# Designing a nanobody against an Actinomycetes thioesterase superfamily protein

The target is a thioesterase superfamily protein from Actinomycetes.

Target sequence: MDAYGHVNNAVFVRYLEEARIDFLFRPDKDFKQGSVVTRHEIDYKRQLVHRHAPVDIELWVEEIRAASFKVAYEVKDPGQVYVRATTVIVPFDFQAQRPRRLTAEEREFLEEYRDTEDGPDDKKRRIGDEAVAA

Starting nanobody, numbered sequentially along its chain: EVQLVESGGGLVQAGGSLRLFCAASGFTFSDYYMAWLRQAPGKRREWVALIRSNGRTYYAKSVKDRFTISRDNAKNTVSLQMNSLKPEDTAIYFCAKLEMGTGRAKISWGQGTQVTVSS

The predicted pose of the binder on its target:
């Protein structure tokens, strides 16, 4: 926490990590092999007072490729977003020290959470933005 | 608002048993998966058990055959029967609410209840 009782930026990164780990390693899913994070993008929209505000984290899968996938998050209260973020994750074989492909079971799990529509606040709005991340 | 209130934690000797309870409110309980997670001192939070809305159960390997998750949709409660407890089961145990896996994932956690297993 910072000196004024707000959640500092490093703590938000930890919240996102915890949510991602809880999501990926659900006991009813088969995402049990290793992975590494290769990229985070984090937009800090509003400060969060640590003490008493329960916050929700929504998480979904934006992209699934053969050897990587992207998870998106919102940290929020009803009507208010504190953080929007994405994480690019690469399945990884730690014994061979190389990227690996997603298994069929892992892909099936990720597809259940694929959000194929733009979010209301995250939609591309301009035609020219197709060459730039929306 | 969503509330998840855990209870039933305490101190128990190795080999003993405890039963944890989670009282849920603020949502349509039968429409969600429910789970228990735990966090031991200095360690990352980990899944313990999950029960789907249809009653199917899943367990972490370390607790399988020792722990039993169950739910009562009429009372909006989920419980965890913990048998043959070991010192490595010492942790704060959290009740969690999970969506049923369409579109966006949401996970809500309670504040937790302490379980301490002495050797």
């Amino acid at each position: 926490m910072d000196a004024y009782g707000h959640v500092n930026n490093a703590v938000f990164v930890r919240y996102l990590e915890e949510a991602r780990i809880d999501f990926l390693f659900r006991p009813d899913k088969d995402f049990k092999q290793g992975s590494v994070v290769t990229r985070h993008e984090i937009d800090y929209k509003r400060q969060l007072v640590h003490r008493h505000a329960p916050v929700d984290i929504e998480l979904w899968v934006e992209e699934i490729r053969a050897a990587s996938f992207k998870v998106a998050y919102e940290v929020k209260d009803p009507g208010q977003v504190y953080v929007r973020a994405t994480t690019v994750i690469v399945p990884f074989d730690f014994q061979a020290q190389r990227p690996r492909r997603l298994t069929a079971e892992e892909r099936e799990f990720l597809e259940e959470y694929r959000d194929t529509e733009d979010g209301p606040d995250d939609k591309k709005r301009r035609i020219g933005d197709e060459a730039v991340a929306a | 608002e969503v509330q998840l209130v855990e209870s039933g934690g305490g101190l128990v000797q190795a080999g003993g048993s405890l039963r944890l309870f989670c009282a849920a409110s603020g949502f349509t309980f039968s429409d969600y998966y429910m789970a228990w997670l735990r966090q031991a001192p200095g360690k990352r939070r980990e899944w313990v058990a999950l029960i789907r809305s249809n009653g199917r159960t899943y367990y972490a390997k370390s607790v399988k055959d020792r722990f039993t998750i169950s739910r009562d949709n009429a009372k909006n409660t989920v419980s965890l029967q913990m048998n043959s407890l070991k010192p490595e089961d010492t942790a704060i145990y959290f009740c969690a609410k999970l969506e049923m896996g369409t579109g966006r994932a949401k996970i809500s956690w309670g504040q937790g209840t302490q379980v301490t297993v002495s050797s």

All structures and binding outcomes here are computer predictions rather than measurements.

1. How does G to F at position 103, in CDR3, look for binding? Poor; predicted binding deteriorates, and the starting design remains the reference, meaning the best so far. The binder's G103 makes a backbone hydrogen bond with target E112. A bulky ring may not fit this bend of the loop, but the mutant has no reliable modelled placement to confirm that.

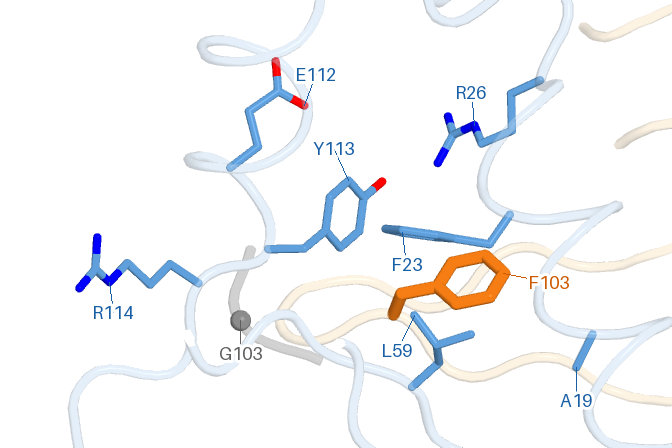
G to F at position 103 is overlaid on the earlier pose, with the old residue gray, the new orange, and target residues including F23, E112 and Y113 blue. Throughout, dashed lines are the polar contacts of just the one model drawn; a bond that most other predictions lack is treated as absent in the text.

2. Which direction does binding move with Y to F at position 59, in CDR2, and G to S at position 101, in CDR3? Sharply downward in the prediction, so the reference stays. Binder Y59 only grazes target P27, and G101 only grazes target E112 and Y113. Such light contacts do not explain the drop, and the mutant cannot be placed with confidence.

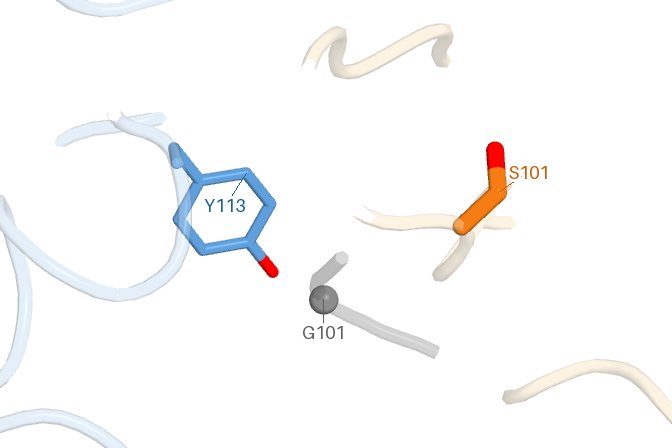
G to S at position 101 is overlaid on the earlier pose beside target Y113.

3. Where does the mutant with T to G at position 102, in CDR3, stand relative to the reference? Ahead in predicted binding, and it becomes the new reference. The threonine merely brushes target E112, whereas the glycine forms a backbone hydrogen bond with it. The binder shifts, and its A105 stops resting against target L59. Glycine's flexibility probably lets the loop turn to make the new bond.

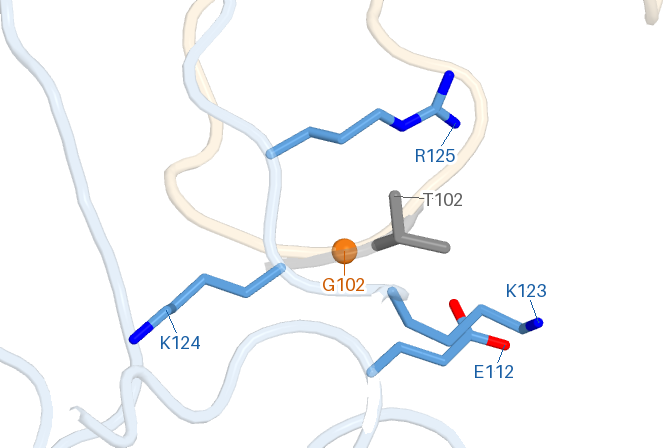
T to G at position 102 is shown in the new pose near target E112, K123, K124 and R125.

4. How do G to R at position 101 and K to R at position 106, both in CDR3, look for binding? Poor; modelled binding weakens, and neither is kept. Binder R101 skims target R126. Binder R106 forms a salt bridge with target E58 but also lies near the positive target K76. As the binder shifts, it gains framework contacts, while its G103 loses the bond to target E112 and its I107 leaves target D22. Either substitution could be responsible.

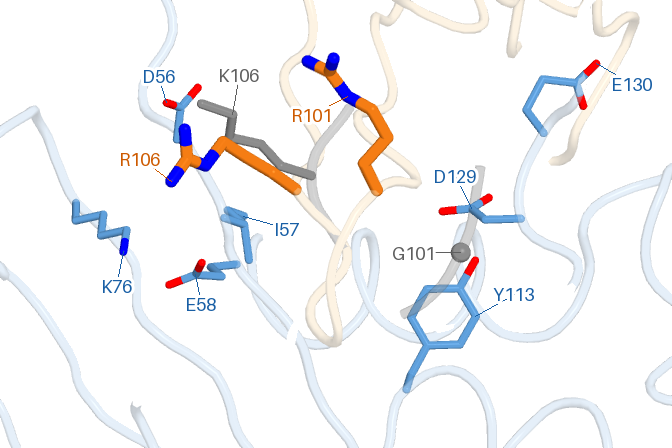
G to R at position 101 and K to R at position 106 appear with target D56, E58, K76 and Y113.

5. Which way does binding move with Y to E at position 58, in CDR2, and I to L at position 107, in CDR3? Downward, as computed, so the reference holds. Binder residue 107 trades target D22 for A19, L59 and a backbone hydrogen bond with I57. Binder E58 lies against target P27 and D28, as the tyrosine does. An acid beside D28 may be costly, though its effect is not isolated.

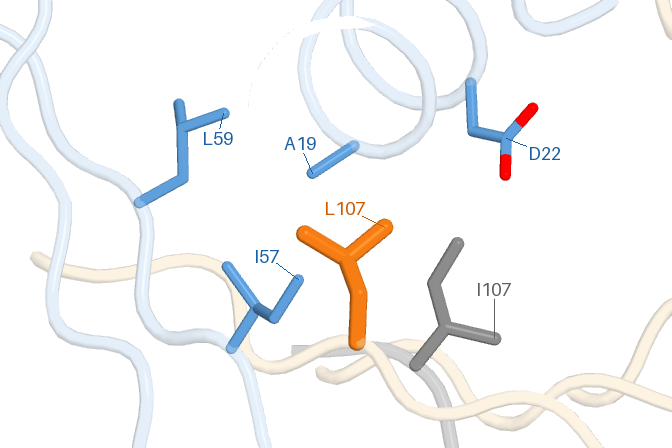
I to L at position 107 appears among target A19, D22, I57 and L59.

6. Where does the mutant with M to Y at position 100 and R to V at position 104, both in CDR3, stand? Far behind the reference in predicted binding, and it is dropped. Binder M100 hardly reaches target I127, but R104 lies against target E58 and W60 and forms salt bridges with target E58, E74 and D115. Valine has neither the reach nor the charge for this acidic patch. That is a plausible cause, although the mutant has no dependable pose to inspect.

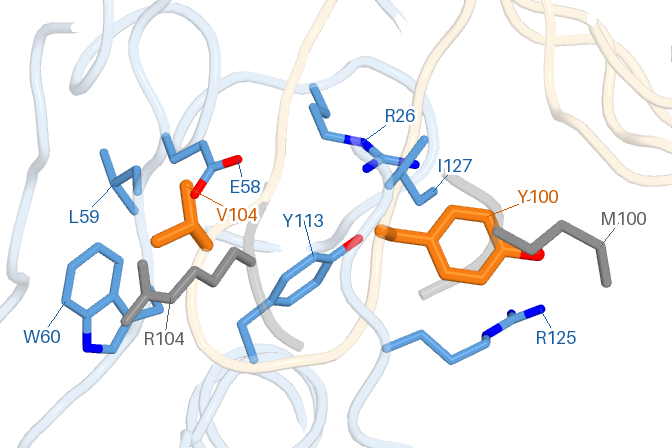
M to Y at position 100 and R to V at position 104 are overlaid on the earlier pose near target E58, W60 and I127.

7. How do G to R at position 26, in CDR1, and S to G at position 108, in CDR3, look for binding? Poor; binding is expected to deteriorate, and the reference is unchanged. Binder position 26 makes no lasting contact in either form, and position 108 gains only a glancing one with target D56. The shifted framework adds contacts with target E18 and F25, so the contacts leave the decline unexplained.

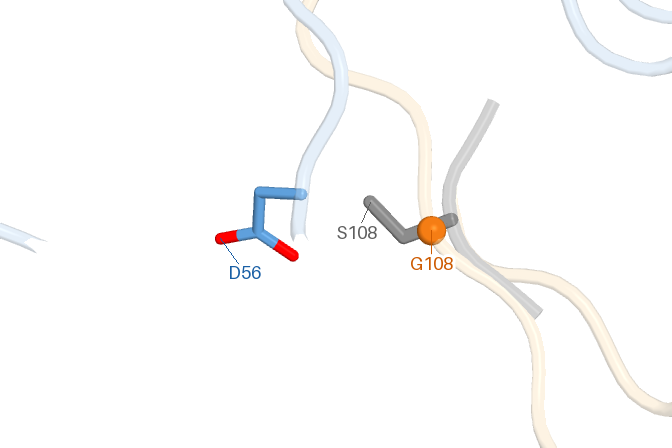
S to G at position 108 is shown in the new pose beside target D56.

8. Which direction does binding move with T to I at position 57, in CDR2, and G to T at position 102, in CDR3? Steeply downward in the prediction, so both are discarded. Neither residue at binder position 57 engages the target consistently. Restoring T102 removes that position's backbone bond with target E112, and the binder shifts. This agrees with the preference for glycine in mutant 3, though the isoleucine may add to the loss.

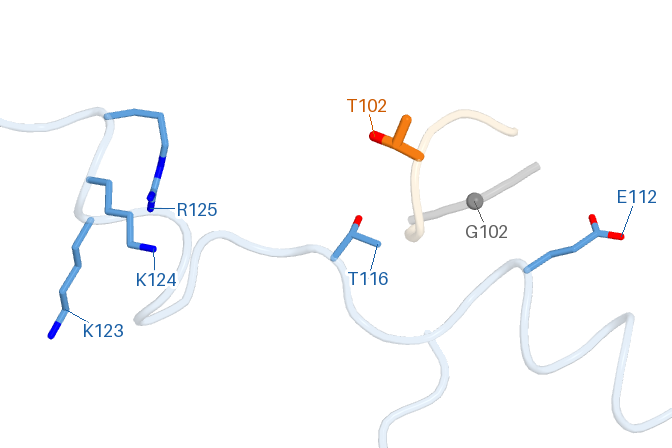
G to T at position 102 appears with target E112, T116 and K123.

9. Where does the mutant with M to D at position 100 and A to F at position 105, both in CDR3, stand? Ahead of the reference in modelled binding, and it takes over. Where methionine has little contact, binder D100 forms a salt bridge with target R26 and a hydrogen bond to target Y113. Binder F105 retains alanine's contacts with target F23 and Y113 and its backbone bond with L59, and now presses against target D22, R26 and L59 too. Charge pairing and fuller packing may both help, even though binder G103 loses its bond to target E112.

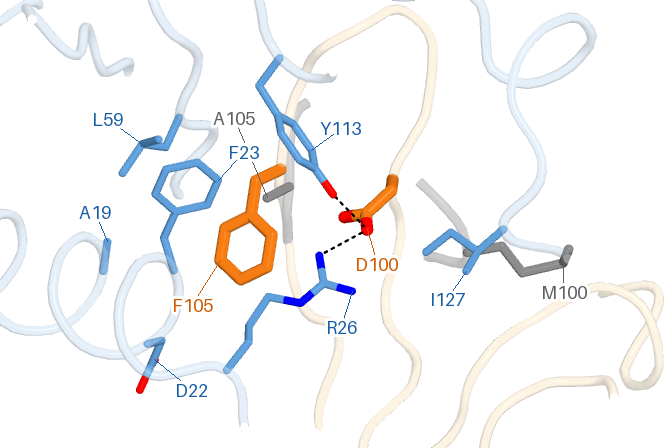
M to D at position 100 and A to F at position 105 appear with target F23, R26, L59 and Y113.

10. How do E to L at position 99 and K to R at position 106, both in CDR3, look for binding? Promising: predicted binding improves, and both enter the reference. Binder E99 has no stable contact by now, and L99 just brushes target V132. At position 106 the salt bridge moves from target D56 to E58, while binder K97 pairs with D56 in the shifted pose. Arginine 106 also occurs in the less favorable mutant 4, so any benefit from it may depend on its neighbors.

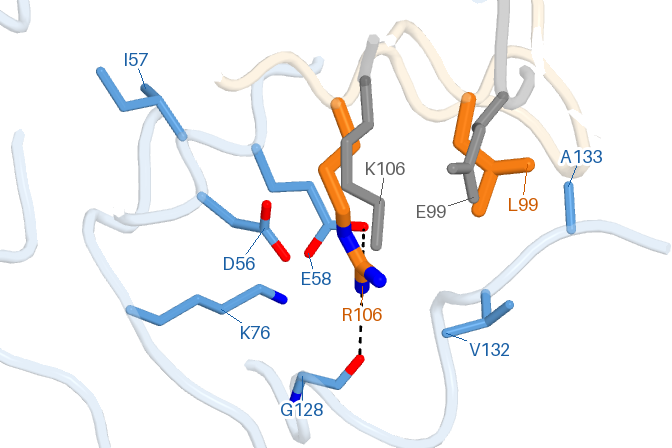
E to L at position 99 and K to R at position 106 appear with target D56, E58, K76 and V132.

11. Which way does binding move with L to W at position 98 and R to M at position 104, both in CDR3? Far downward, as computed, and neither is kept. Binder L98 only skims target R26, whereas R104 rests on target E58 and W60 and pairs with D115. No trustworthy pose emerges for the mutant. Together with mutant 6, this suggests that the charge at 104 matters, although a second substitution clouds each case.

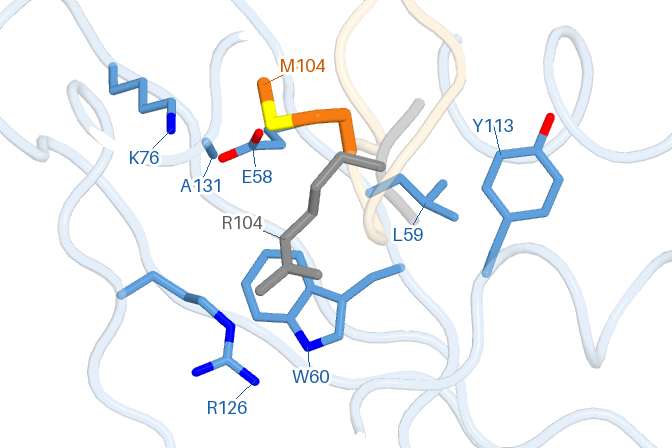
R to M at position 104 is overlaid on the earlier pose near target E58, W60 and K76.

12. Where does the mutant with R to K at position 52, in CDR2, stand? About level in predicted binding, so the reference keeps arginine. Lysine preserves the packing and salt bridge with target D28 and avoids arginine's closeness to the positive target R26 and K29. Relieving that apparent repulsion seems to matter little.

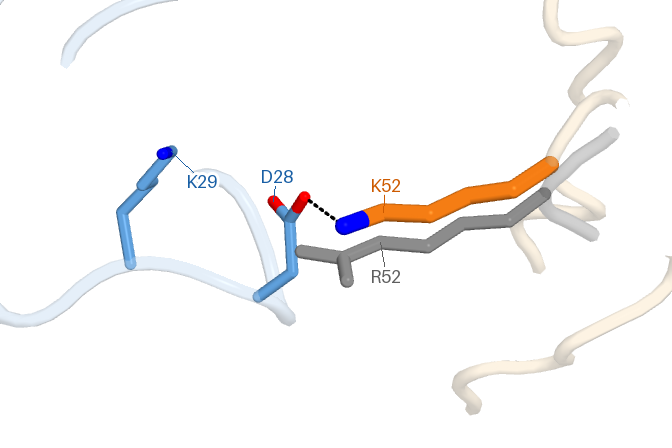
R to K at position 52 appears beside target D28 and K29.

13. How do L to V at position 99 and S to V at position 108, both in CDR3, look for binding? Poor; computed binding falls, and the reference stands. Binder position 99 gives up only a faint contact with target V132. Binder S108, however, now donates a hydrogen bond to target D56, which valine's side chain cannot do. That loss may contribute, along with lost framework contacts at target E18, F25 and P54.

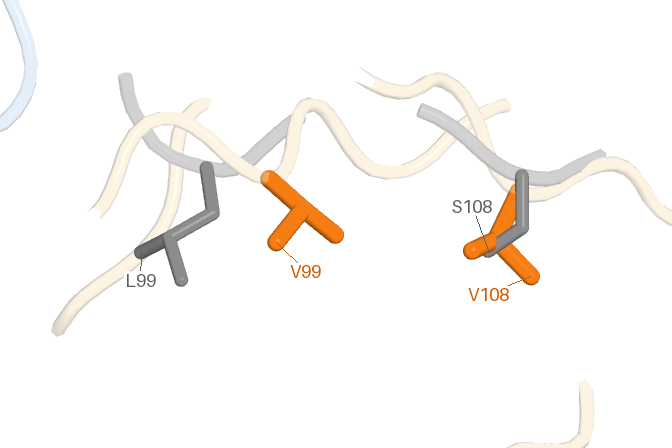
L to V at position 99 and S to V at position 108 are shown in the new pose, with no target residue close enough to draw.

14. Which direction does binding move with L to I at position 98 and G to R at position 101, both in CDR3? Upward in the prediction, making this the new reference. Binder position 98 loses its light touch on target R26, and position 101 has no persistent contact before or after. The contacts do not account for the gain; an effect on loop shape is one possibility.

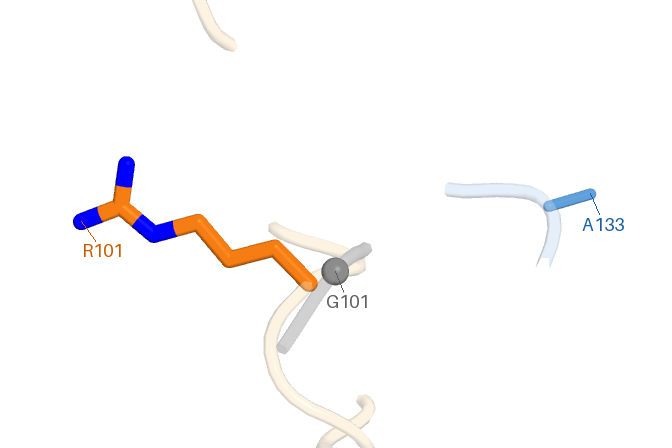
G to R at position 101 appears near target A133.

15. Where does the mutant with I to Y at position 107 and S to V at position 108, both in CDR3, stand? Behind the reference in predicted binding, so it is set aside. Binder I107 nestles against target A19 and D22 and makes a backbone bond with I57. Tyrosine adds a hydrogen bond to D22 but loses the A19 and I57 contacts. Valine again gives up serine's bond to target D56, a possible cause shared with mutant 13.

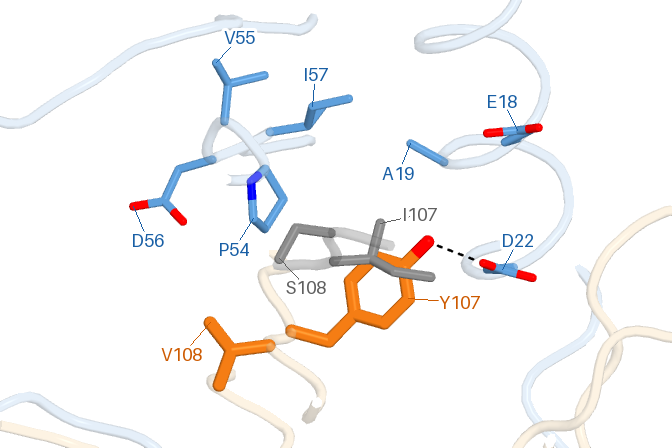
I to Y at position 107 and S to V at position 108 appear with target A19, D22, D56 and I57.

16. How do R to Y at position 52 and Y to F at position 58, both in CDR2, look for binding? Unremarkable, with predicted binding about unchanged and the reference retained. Binder Y52 replaces the salt bridge to target D28 with a hydrogen bond, and F58 covers target P27 and D28 as tyrosine does. Neither the charge at 52 nor the hydroxyl at 58 appears essential.

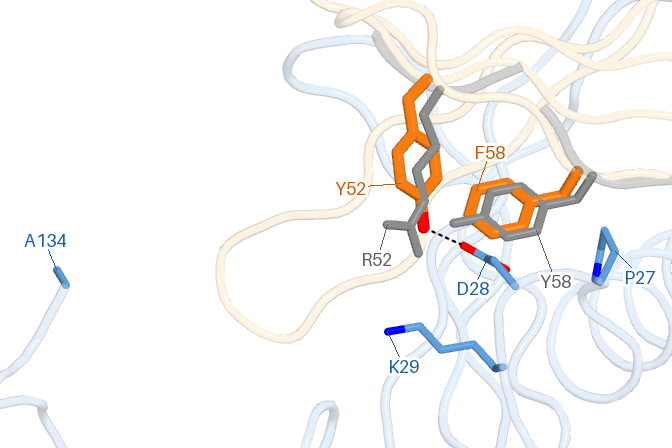
R to Y at position 52 and Y to F at position 58 appear with target P27, D28 and K29.

The best design overall is mutant 14, which has a confidently modelled interface and is predicted to bind far better than the start. Its substitutions all lie in CDR3, giving I98, L99, D100, R101, G102, F105 and R106.

Final sequence: EVQLVESGGGLVQAGGSLRLFCAASGFTFSDYYMAWLRQAPGKRREWVALIRSNGRTYYAKSVKDRFTISRDNAKNTVSLQMNSLKPEDTAIYFCAKILDRGGRFRISWGQGTQVTVSS

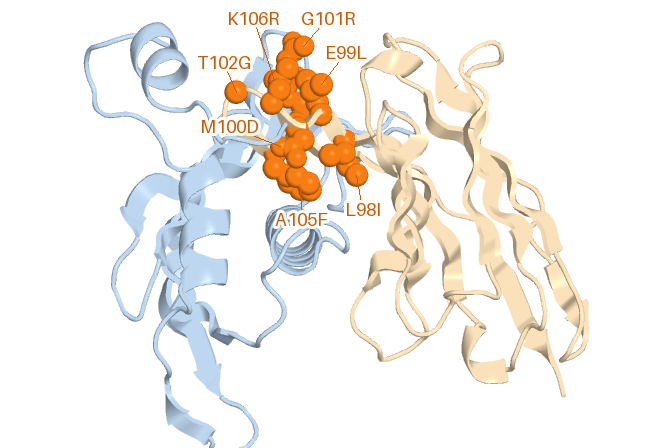
The whole final complex shows the target in pale blue and the binder in pale orange, with side chains that differ from the start as orange spheres.

The predictions favor a binder whose CDR3 matches the target's charges and bonds to the backbone of its strand at I57 and L59. That means arginine at binder position 104 for target E58 and W60, and basic residues at 97 and 106 for target D56 and E58. An acid at 100 facing target R26 and Y113 is favored together with an aromatic ring at 105 against target F23 and Y113. Glycine is preferred at 102 and 103, while isoleucine at 107 and serine at 108 are supported only by paired substitutions.

Outside CDR3, the binder's R44, R45, W47 and W109, never varied here, cover the target helix from E18 to F25. Position 52 accepts several partners for target D28, and either ring tried at 58 suits target P27. The predictions argue against bulk at 102 or 103 and, less directly, against an uncharged residue at 104, an acid at 58, tyrosine at 107 or valine at 108.